The target is a heavy-metal-associated domain-containing protein from Comamonadaceae.

Target sequence: MSTTKTLYQIDNMDCSSEEAQIRGRLGKLTGVRDLSFDLKQRKLTVEHDVDALAAIEAALREIGMNAKRT

Starting nanobody, numbered sequentially: QVQLVESGGGLVQAGGSLRLACIASGRTSSIATTAWFRQAPGKEREFVAAIIWSDGSTYYGESVKGRFTISRDNAKNTVYLQMNRLKPEDTAVYFCAAPDFVPNPYFGPGFYEFWGQGTQVTVSS

The predicted pose of the binder on its target:
Amino acid sequence: MSTTKTLYQIDNMDCSSEEAQIRGRLGKLTGVRDLSFDLKQRKLTVEHDVDALAAIEAALREIGMNAKRT
Amino acid sequence: QVQLVESGGGLVQAGGSLRLACIASGRTSSIATTAWFRQAPGKEREFVAAIIWSDGSTYYGESVKGRFTISRDNAKNTVYLQMNRLKPEDTAVYFCAAPDFVPNPYFGPGFYEFWGQGTQVTVSS
Repeated sequence: MSTTKTLYQIDNMDCSSEEAQIRGRLGKLTGVRDLSFDLKQRKLTVEHDVDALAAIEAALREIGMNAKRT
Repeated sequence: QVQLVESGGGLVQAGGSLRLACIASGRTSSIATTAWFRQAPGKEREFVAAIIWSDGSTYYGESVKGRFTISRDNAKNTVYLQMNRLKPEDTAVYFCAAPDFVPNPYFGPGFYEFWGQGTQVTVSS
């Protein structure tokens, strides 16, 4: 399966509790491989199968993360 | 808060063996899985092995399968990595890591919240 990386700006991600929430929720999805957090810049990079993108964005919305693809 | 400390690294000739230990302290009841990752210079961290605390299930990266064995001692809050038939390609800093949930065992390092400081393993030819 082809994989890609998608970068998000998440302005309300500002501490380790949001990182843990994101790990837990995205960890349930099929097609997510890895995460990279930058809390200082409030950025999240998701490495994922190309067909998982919609599920990732729905999951981030579900947990209240204001994610904008950049 | 969980603290992880690795030990057992060193210099060994190809074909030799080493046993690494990862000792957990702090709020260890929150640990669901302990994994080993390794990182060679200039490379990304690579999954090596994982053990699930609840049932003892084990998982291995393809490059180490058959040569490395992960095990645990619950009484000591310690996870071991027995590394046999070592190759120069196994040279890396080895890290133990733990998440606060049960991840897919082949997830990348961004799914792991707690990390040790690493222990160097050098395999000479």

All structures and effects described here come from comparing computed models of the complex, not from measurements.

## Mutant 1: D100Y+F107N+G110S

D100Y+F107N+G110S makes predicted binding much weaker than in the starting design, which remains the parent. In the parent's CDR3 loop, Asp100 grazes target Ala20, Phe107 rests on target Gly27, and the Gly110 backbone hydrogen-bonds to target Arg23 and Asp34. The mutant cannot be placed reliably on the target; losing the ring or crowding the glycine site could be responsible.

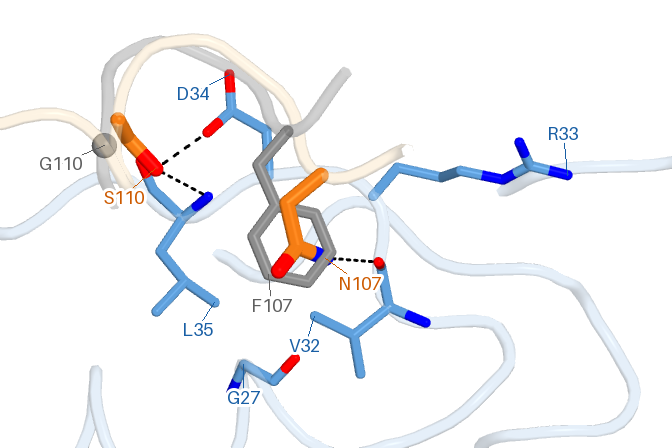
G110S and F107N near target Gly27 and Asp34, with old side chains gray, new ones orange and target residues blue. These views use one predicted model apiece and draw its polar contacts as dashes; the discussion ignores those that don't recur across predictions.

## Mutant 2: F111W

With F111W, predicted binding is much weaker. Binder Phe111 lies between a target helix (Arg23, Leu26, Gly27) and the stretch formed by target Val32, Asp34 and Leu35. Tryptophan yields no dependable binding geometry, suggesting that the loop as it stands cannot seat the larger ring.

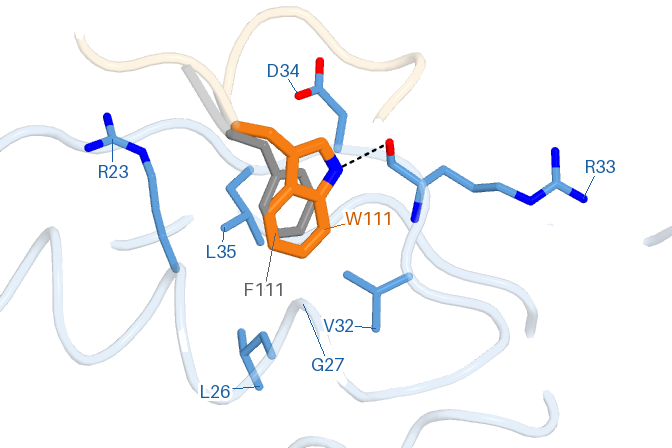
F111W among target Arg23, Leu26, Val32 and Leu35.

## Mutant 3: D100Y+P109Q+F111Y

Predicted binding drops sharply for D100Y+P109Q+F111Y. Besides changing peripheral Asp100, the binder loses the proline lying against target Asp34 and adds a hydroxyl to Phe111. Burying that polar group may be costly, but the mutant's placement is uncertain and the three effects cannot be separated.

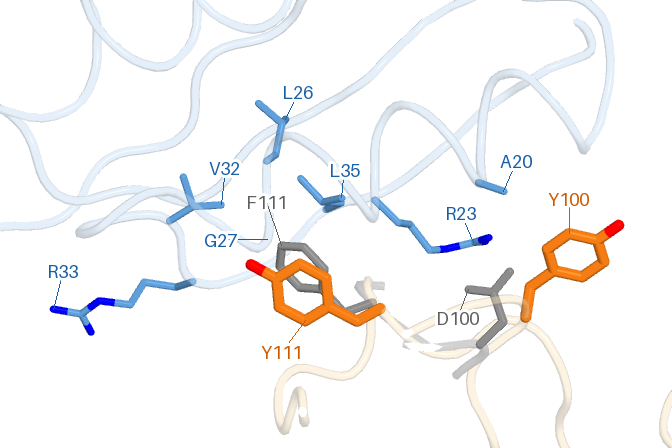
F111Y and D100Y overlaid on the parent's pose, near target Ala20, Arg23 and Leu26.

## Mutant 4: G108S

G108S greatly weakens predicted binding. Binder Gly108 makes a backbone-to-backbone hydrogen bond with Arg33 on a target strand. Serine has the same backbone groups yet gives no convincing complex, so the bond may depend on a conformation or close approach that glycine allows.

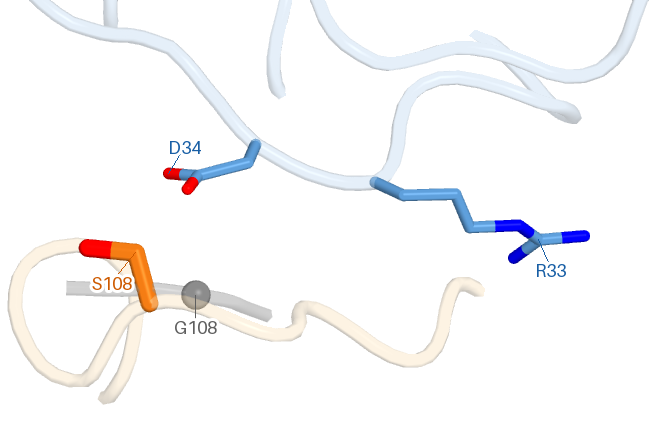
G108S beside target Arg33 and Asp34.

## Mutant 5: F111L

F111L gives weaker predicted binding. Leucine keeps the binder position hydrophobic, but how this mutant sits is unclear. Its smaller, branched side chain probably covers target Leu26, Val32 and Leu35 less well than the flat phenylalanine ring.

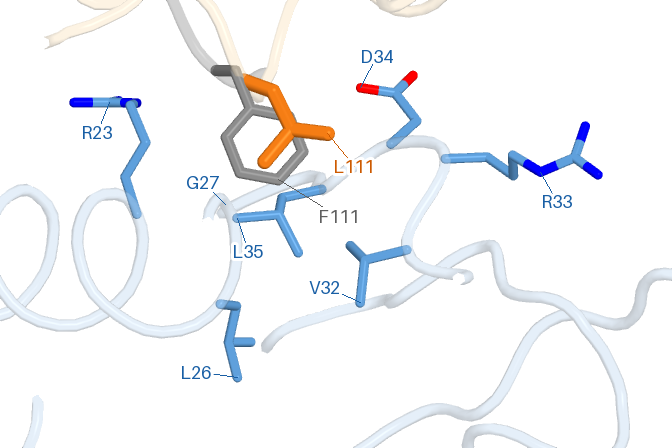
F111L facing target Leu26, Val32 and Leu35.

## Mutant 6: F101M+G108R+G110Y

For F101M+G108R+G110Y, predicted binding is far weaker. The binder gives up the Phe101 ring against target Arg23, and both hydrogen-bonding glycines acquire bulky side chains. Crowding is plausible, though there is no trustworthy complex to confirm it.

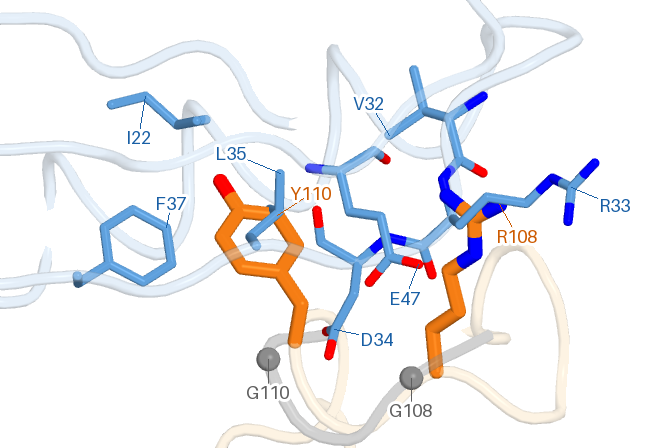
G110Y and G108R overlaid on the parent's pose, near target Arg33, Asp34 and Phe37.

## Mutant 7: G108F

G108F leaves predicted binding much weaker. The glycine that paired with the target Arg33 backbone becomes a large aromatic residue, and no clear binding mode emerges. Since small, polar serine fares similarly, having a side chain at all may be the problem.

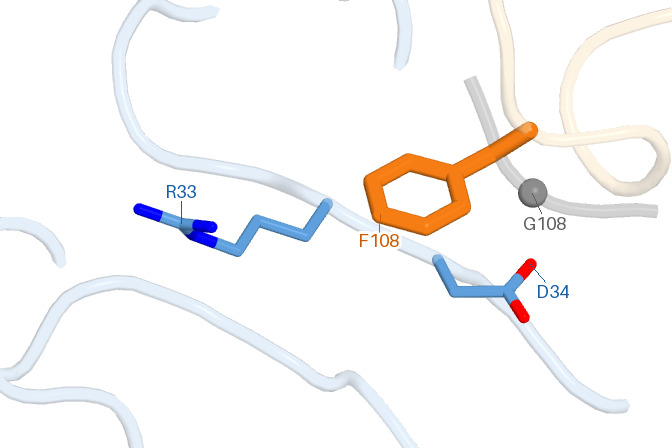
G108F next to target Arg33 and Asp34.

## Mutant 8: D100E+P109Q+F111M

Predicted binding weakens with D100E+P109Q+F111M. The binder keeps its charge at position 100, but flexible chains replace the proline against target Asp34 and the central phenylalanine. Lost rigidity and ring packing could both matter, although the new contacts are unresolved.

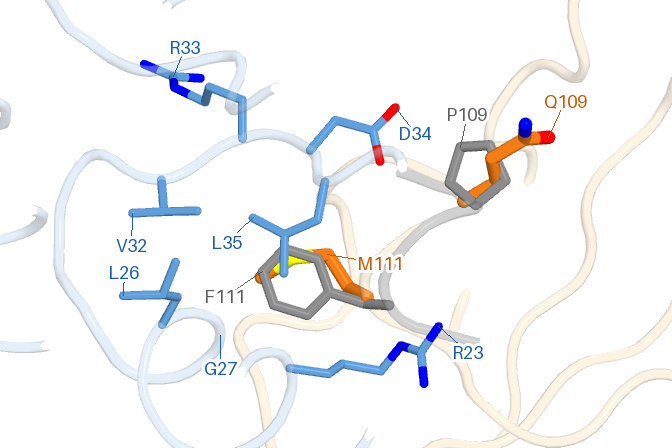
F111M and P109Q near target Leu26, Asp34 and Leu35.

## Mutant 9: G108H

G108H is predicted to bind much more weakly. Like serine and phenylalanine, histidine leaves the binder without a reliable position on the target. Such different chemistries giving the same result suggests that this parent needs glycine to pair with target Arg33.

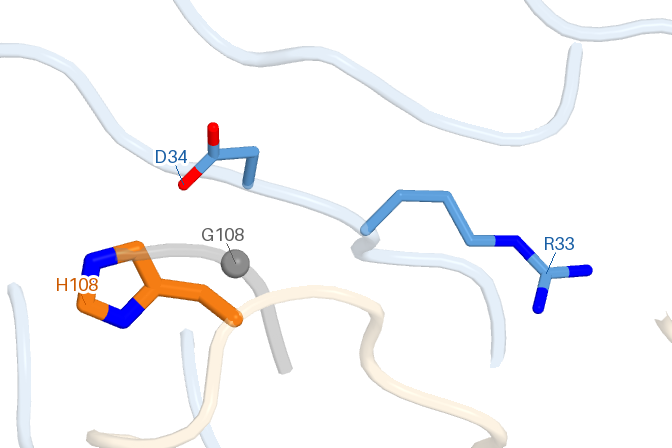
G108H alongside target Arg33 and Asp34.

## Mutant 10: P105A+F107Y+F111W

P105A+F107Y+F111W makes predicted binding stronger and becomes the parent. Binder Trp111 keeps the phenylalanine's contacts, adds packing against target Arg33, and hydrogen-bonds to that residue's backbone, which a phenyl ring cannot do. Binder Ala105 also meets Arg33, whereas proline had no steady contact, and Tyr107 lies against it instead of target Gly27.

Elsewhere, binder Gly108 loses its backbone bond, while Asn104 gains hydrogen bonds to the backbone of target Gly27 and Lys28. Because F111W alone is harmful, one or both accompanying substitutions probably let the loop rearrange around tryptophan.

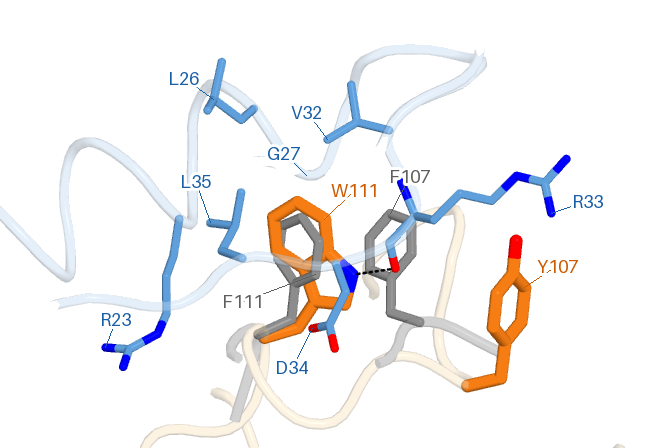
F111W and F107Y with target Gly27, Val32, Arg33 and Leu35.

## Mutant 11: N104Y+Y107R+Y112H

Against the new parent, N104Y+Y107R+Y112H has much weaker predicted binding. Binder Asn104 loses the amide that bonds to the backbone of target Lys28 and Leu29, and Arg107 may be repelled by target Arg33. Binder Tyr112 only brushes target Arg23. Without a credible model of the mutant complex, the cause stays open.

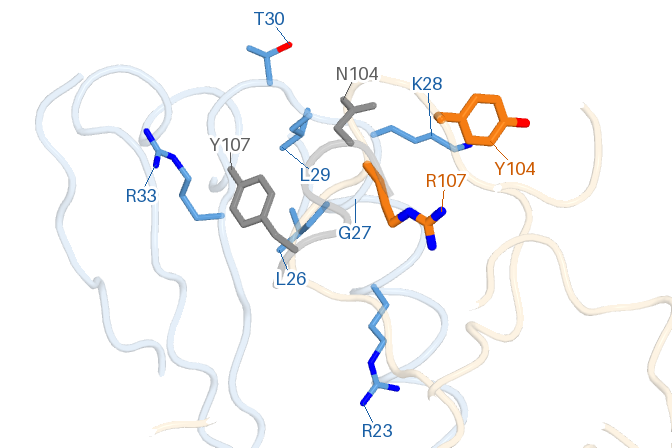
N104Y and Y107R overlaid on the parent's pose, near target Lys28, Leu29 and Arg33.

## Mutant 12: N104K+Y107N+G110T

N104K+Y107N+G110T sharply reduces predicted binding. It removes the binder's Asn104 amide and Tyr107 ring, and adds a branched side chain where Gly110 approaches target Arg23 and Asp34. Any of these could explain why the mutant finds no settled orientation.

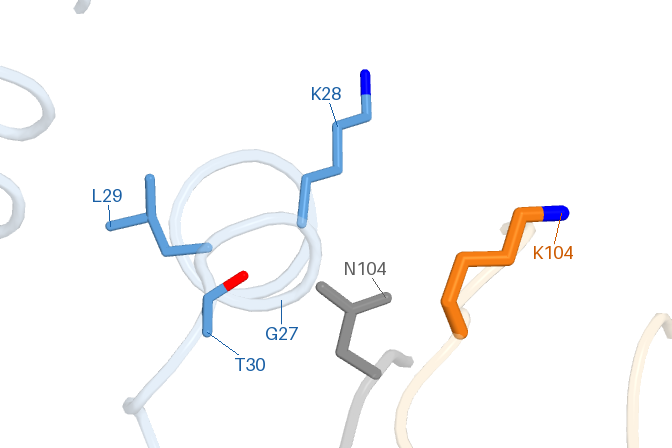
N104K overlaid on the parent's pose, beside target Gly27, Lys28 and Leu29.

## Mutant 13: P109R

Predicted binding is stronger with P109R, which is carried forward. Proline simply rests against target Asp34, whereas binder Arg109 hydrogen-bonds to it through its backbone. Arginine supplies the backbone NH that proline lacks and brings positive charge near the acid. These gains apparently outweigh the loss of packing between binder Tyr107 and target Arg33.

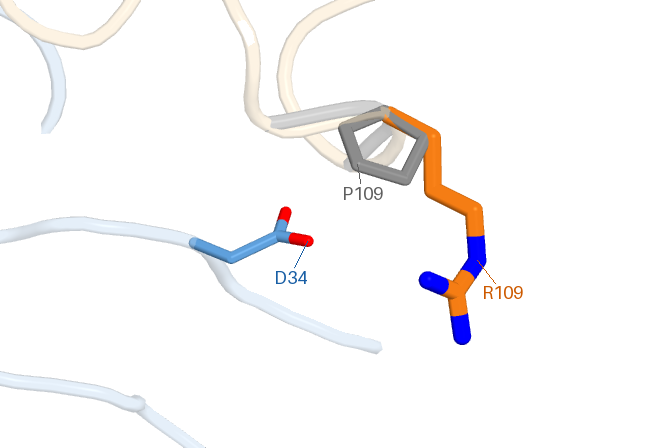
P109R beside target Asp34.

## Mutant 14: T33V

T33V strengthens predicted binding and joins the parent. This binder position is in CDR1, and neither threonine nor valine touches the target consistently, so contacts do not explain the gain. An indirect effect on loop support is possible.

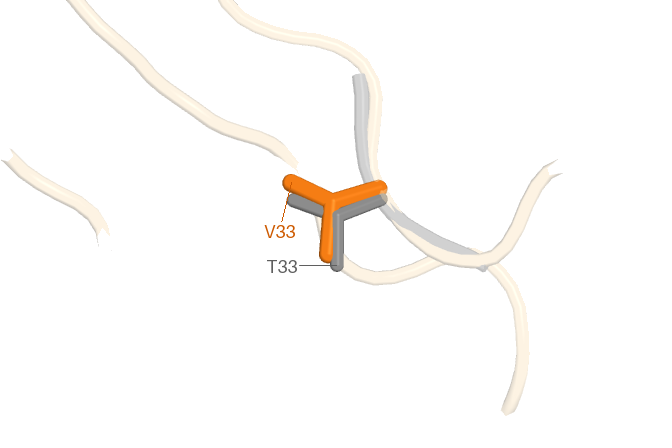
T33V in the binder, with no target residue close enough to draw.

## Mutant 15: F101H+R109H+E113Q

F101H+R109H+E113Q gives much weaker predicted binding. In the parent, Phe101 lies along target Arg23, Gly24 and Gly27, and Arg109 now also forms a salt bridge with target Asp34. Binder His101 keeps Gly24 but leaves the others for target Ala20, bonding to its backbone. His109 retains the backbone bond without the salt bridge, and binder position 113 stays marginal. A new salt bridge from binder Asp100 to target Arg23 seems insufficient compensation.

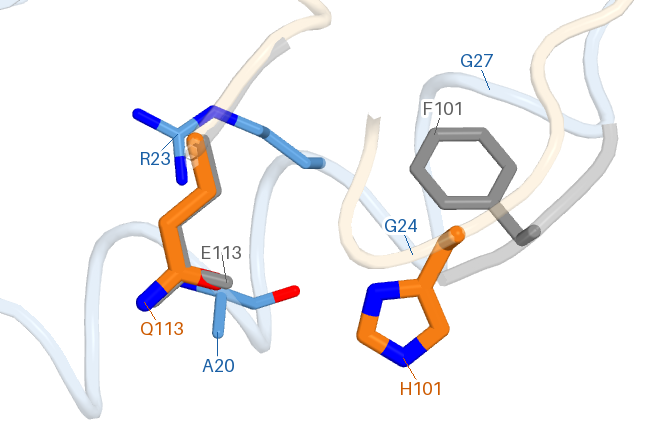
F101H and E113Q near target Ala20, Arg23 and Gly24.

## Mutant 16: F101L+G110P+Y112G

Predicted binding falls steeply with F101L+G110P+Y112G. The binder loses aromatic rings at 101 and 112, while proline removes the NH and restricts the backbone where Gly110 bonds to target Arg23 and Asp34. That could disrupt the loop, but the mutant's geometry is too uncertain to tell.

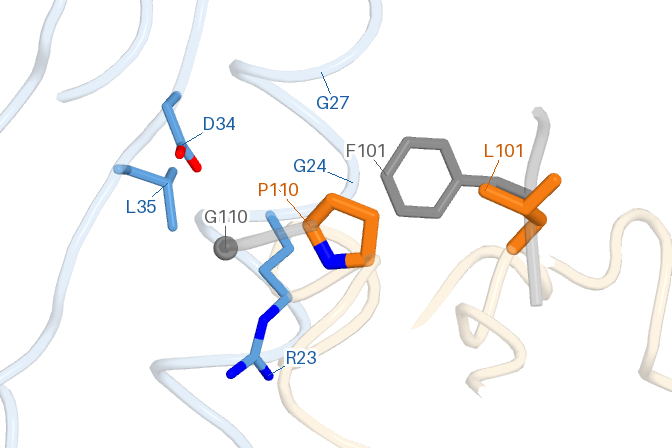
F101L and G110P overlaid on the parent's pose, near target Arg23, Gly24 and Asp34.

## Mutant 17: F101Y+R109S+G110S

With F101Y+R109S+G110S, predicted binding is far weaker, and no reliable complex results. Binder Ser109 cannot form the salt bridge to target Asp34, and Tyr101 adds a hydroxyl to the ring facing the target helix. Gly110 is again replaced in a losing mutant, although never on its own.

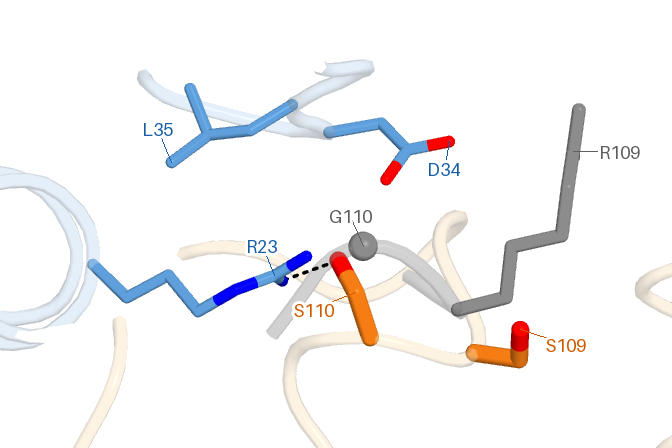
G110S and R109S with target Arg23, Asp34 and Leu35.

## Mutant 18: Y107N+R109P+W111F

Y107N+R109P+W111F greatly weakens predicted binding. Binder Pro109 trades the hydrogen bond and salt bridge to target Asp34 for simple packing. Phe111 lacks tryptophan's bond to target Arg33 and its contacts with target Arg23 and Leu26. Binder Ala105 also leaves Arg33, while position 107 hardly touches it either way. The two reversions probably drive the loss, despite new packing on target Lys28 and Leu29.

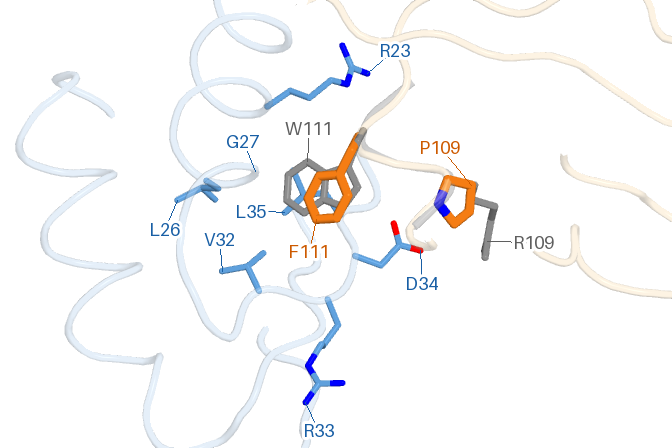
W111F and R109P among target Arg23, Leu26, Arg33 and Asp34.

## Mutant 19: F101D+A105D+G108K

F101D+A105D+G108K is predicted to bind much more weakly. Charges replace the binder's packing residues Phe101 and Ala105, along with the lightly contacting Gly108. Aspartates might seem suited to target Arg23 and Arg33, but no well-defined complex appears, perhaps because those sites reward nonpolar packing or because lysine distorts the loop.

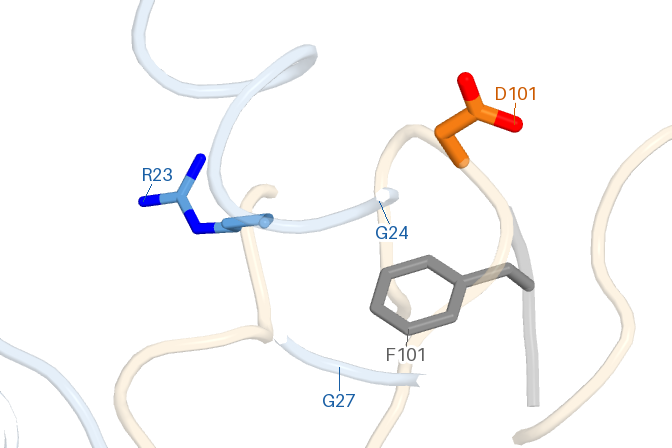
F101D overlaid on the parent's pose, against target Arg23, Gly24 and Gly27.

## What the predictions favor

The best design is mutant 14, carrying T33V+P105A+F107Y+P109R+F111W. Its interface is modelled with confidence, and its predicted binding is much stronger than the starting nanobody's.

Final sequence: QVQLVESGGGLVQAGGSLRLACIASGRTSSIAVTAWFRQAPGKEREFVAAIIWSDGSTYYGESVKGRFTISRDNAKNTVYLQMNRLKPEDTAVYFCAAPDFVPNAYYGRGWYEFWGQGTQVTVSS

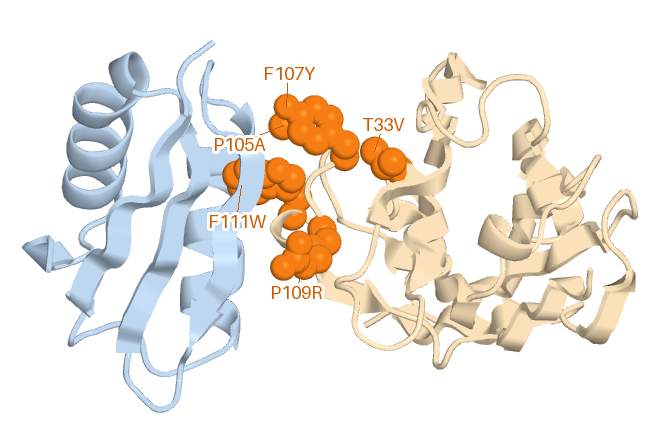
The final complex, with the target pale blue, the binder pale orange and side chains that differ from the start as orange spheres.

The predictions favor a CDR3 that sets a large aromatic residue between the target's helix and strand. Tryptophan at binder position 111 fills this site and bonds to the target Arg33 backbone, but it helps when introduced with Ala105 and Tyr107 and hurts alone.

Around it, the favored binder has Phe101 against the target helix, Asn104 bonding to the backbone of target Gly27 and Leu29, and small Ala105 against target Arg33. Arg109 offers both a backbone bond and a positive charge to target Asp34, while Gly110 brings its backbone close to target Arg23 and Asp34. Valine at binder position 33 helps without steady contact.

The predictions argue against leucine at 111, and against replacing Gly108 while it pairs with the target strand. More tentatively, since the evidence comes from combined substitutions, they disfavor polar or charged residues at 101, replacing Asn104 or Arg109, and any side chain at 110.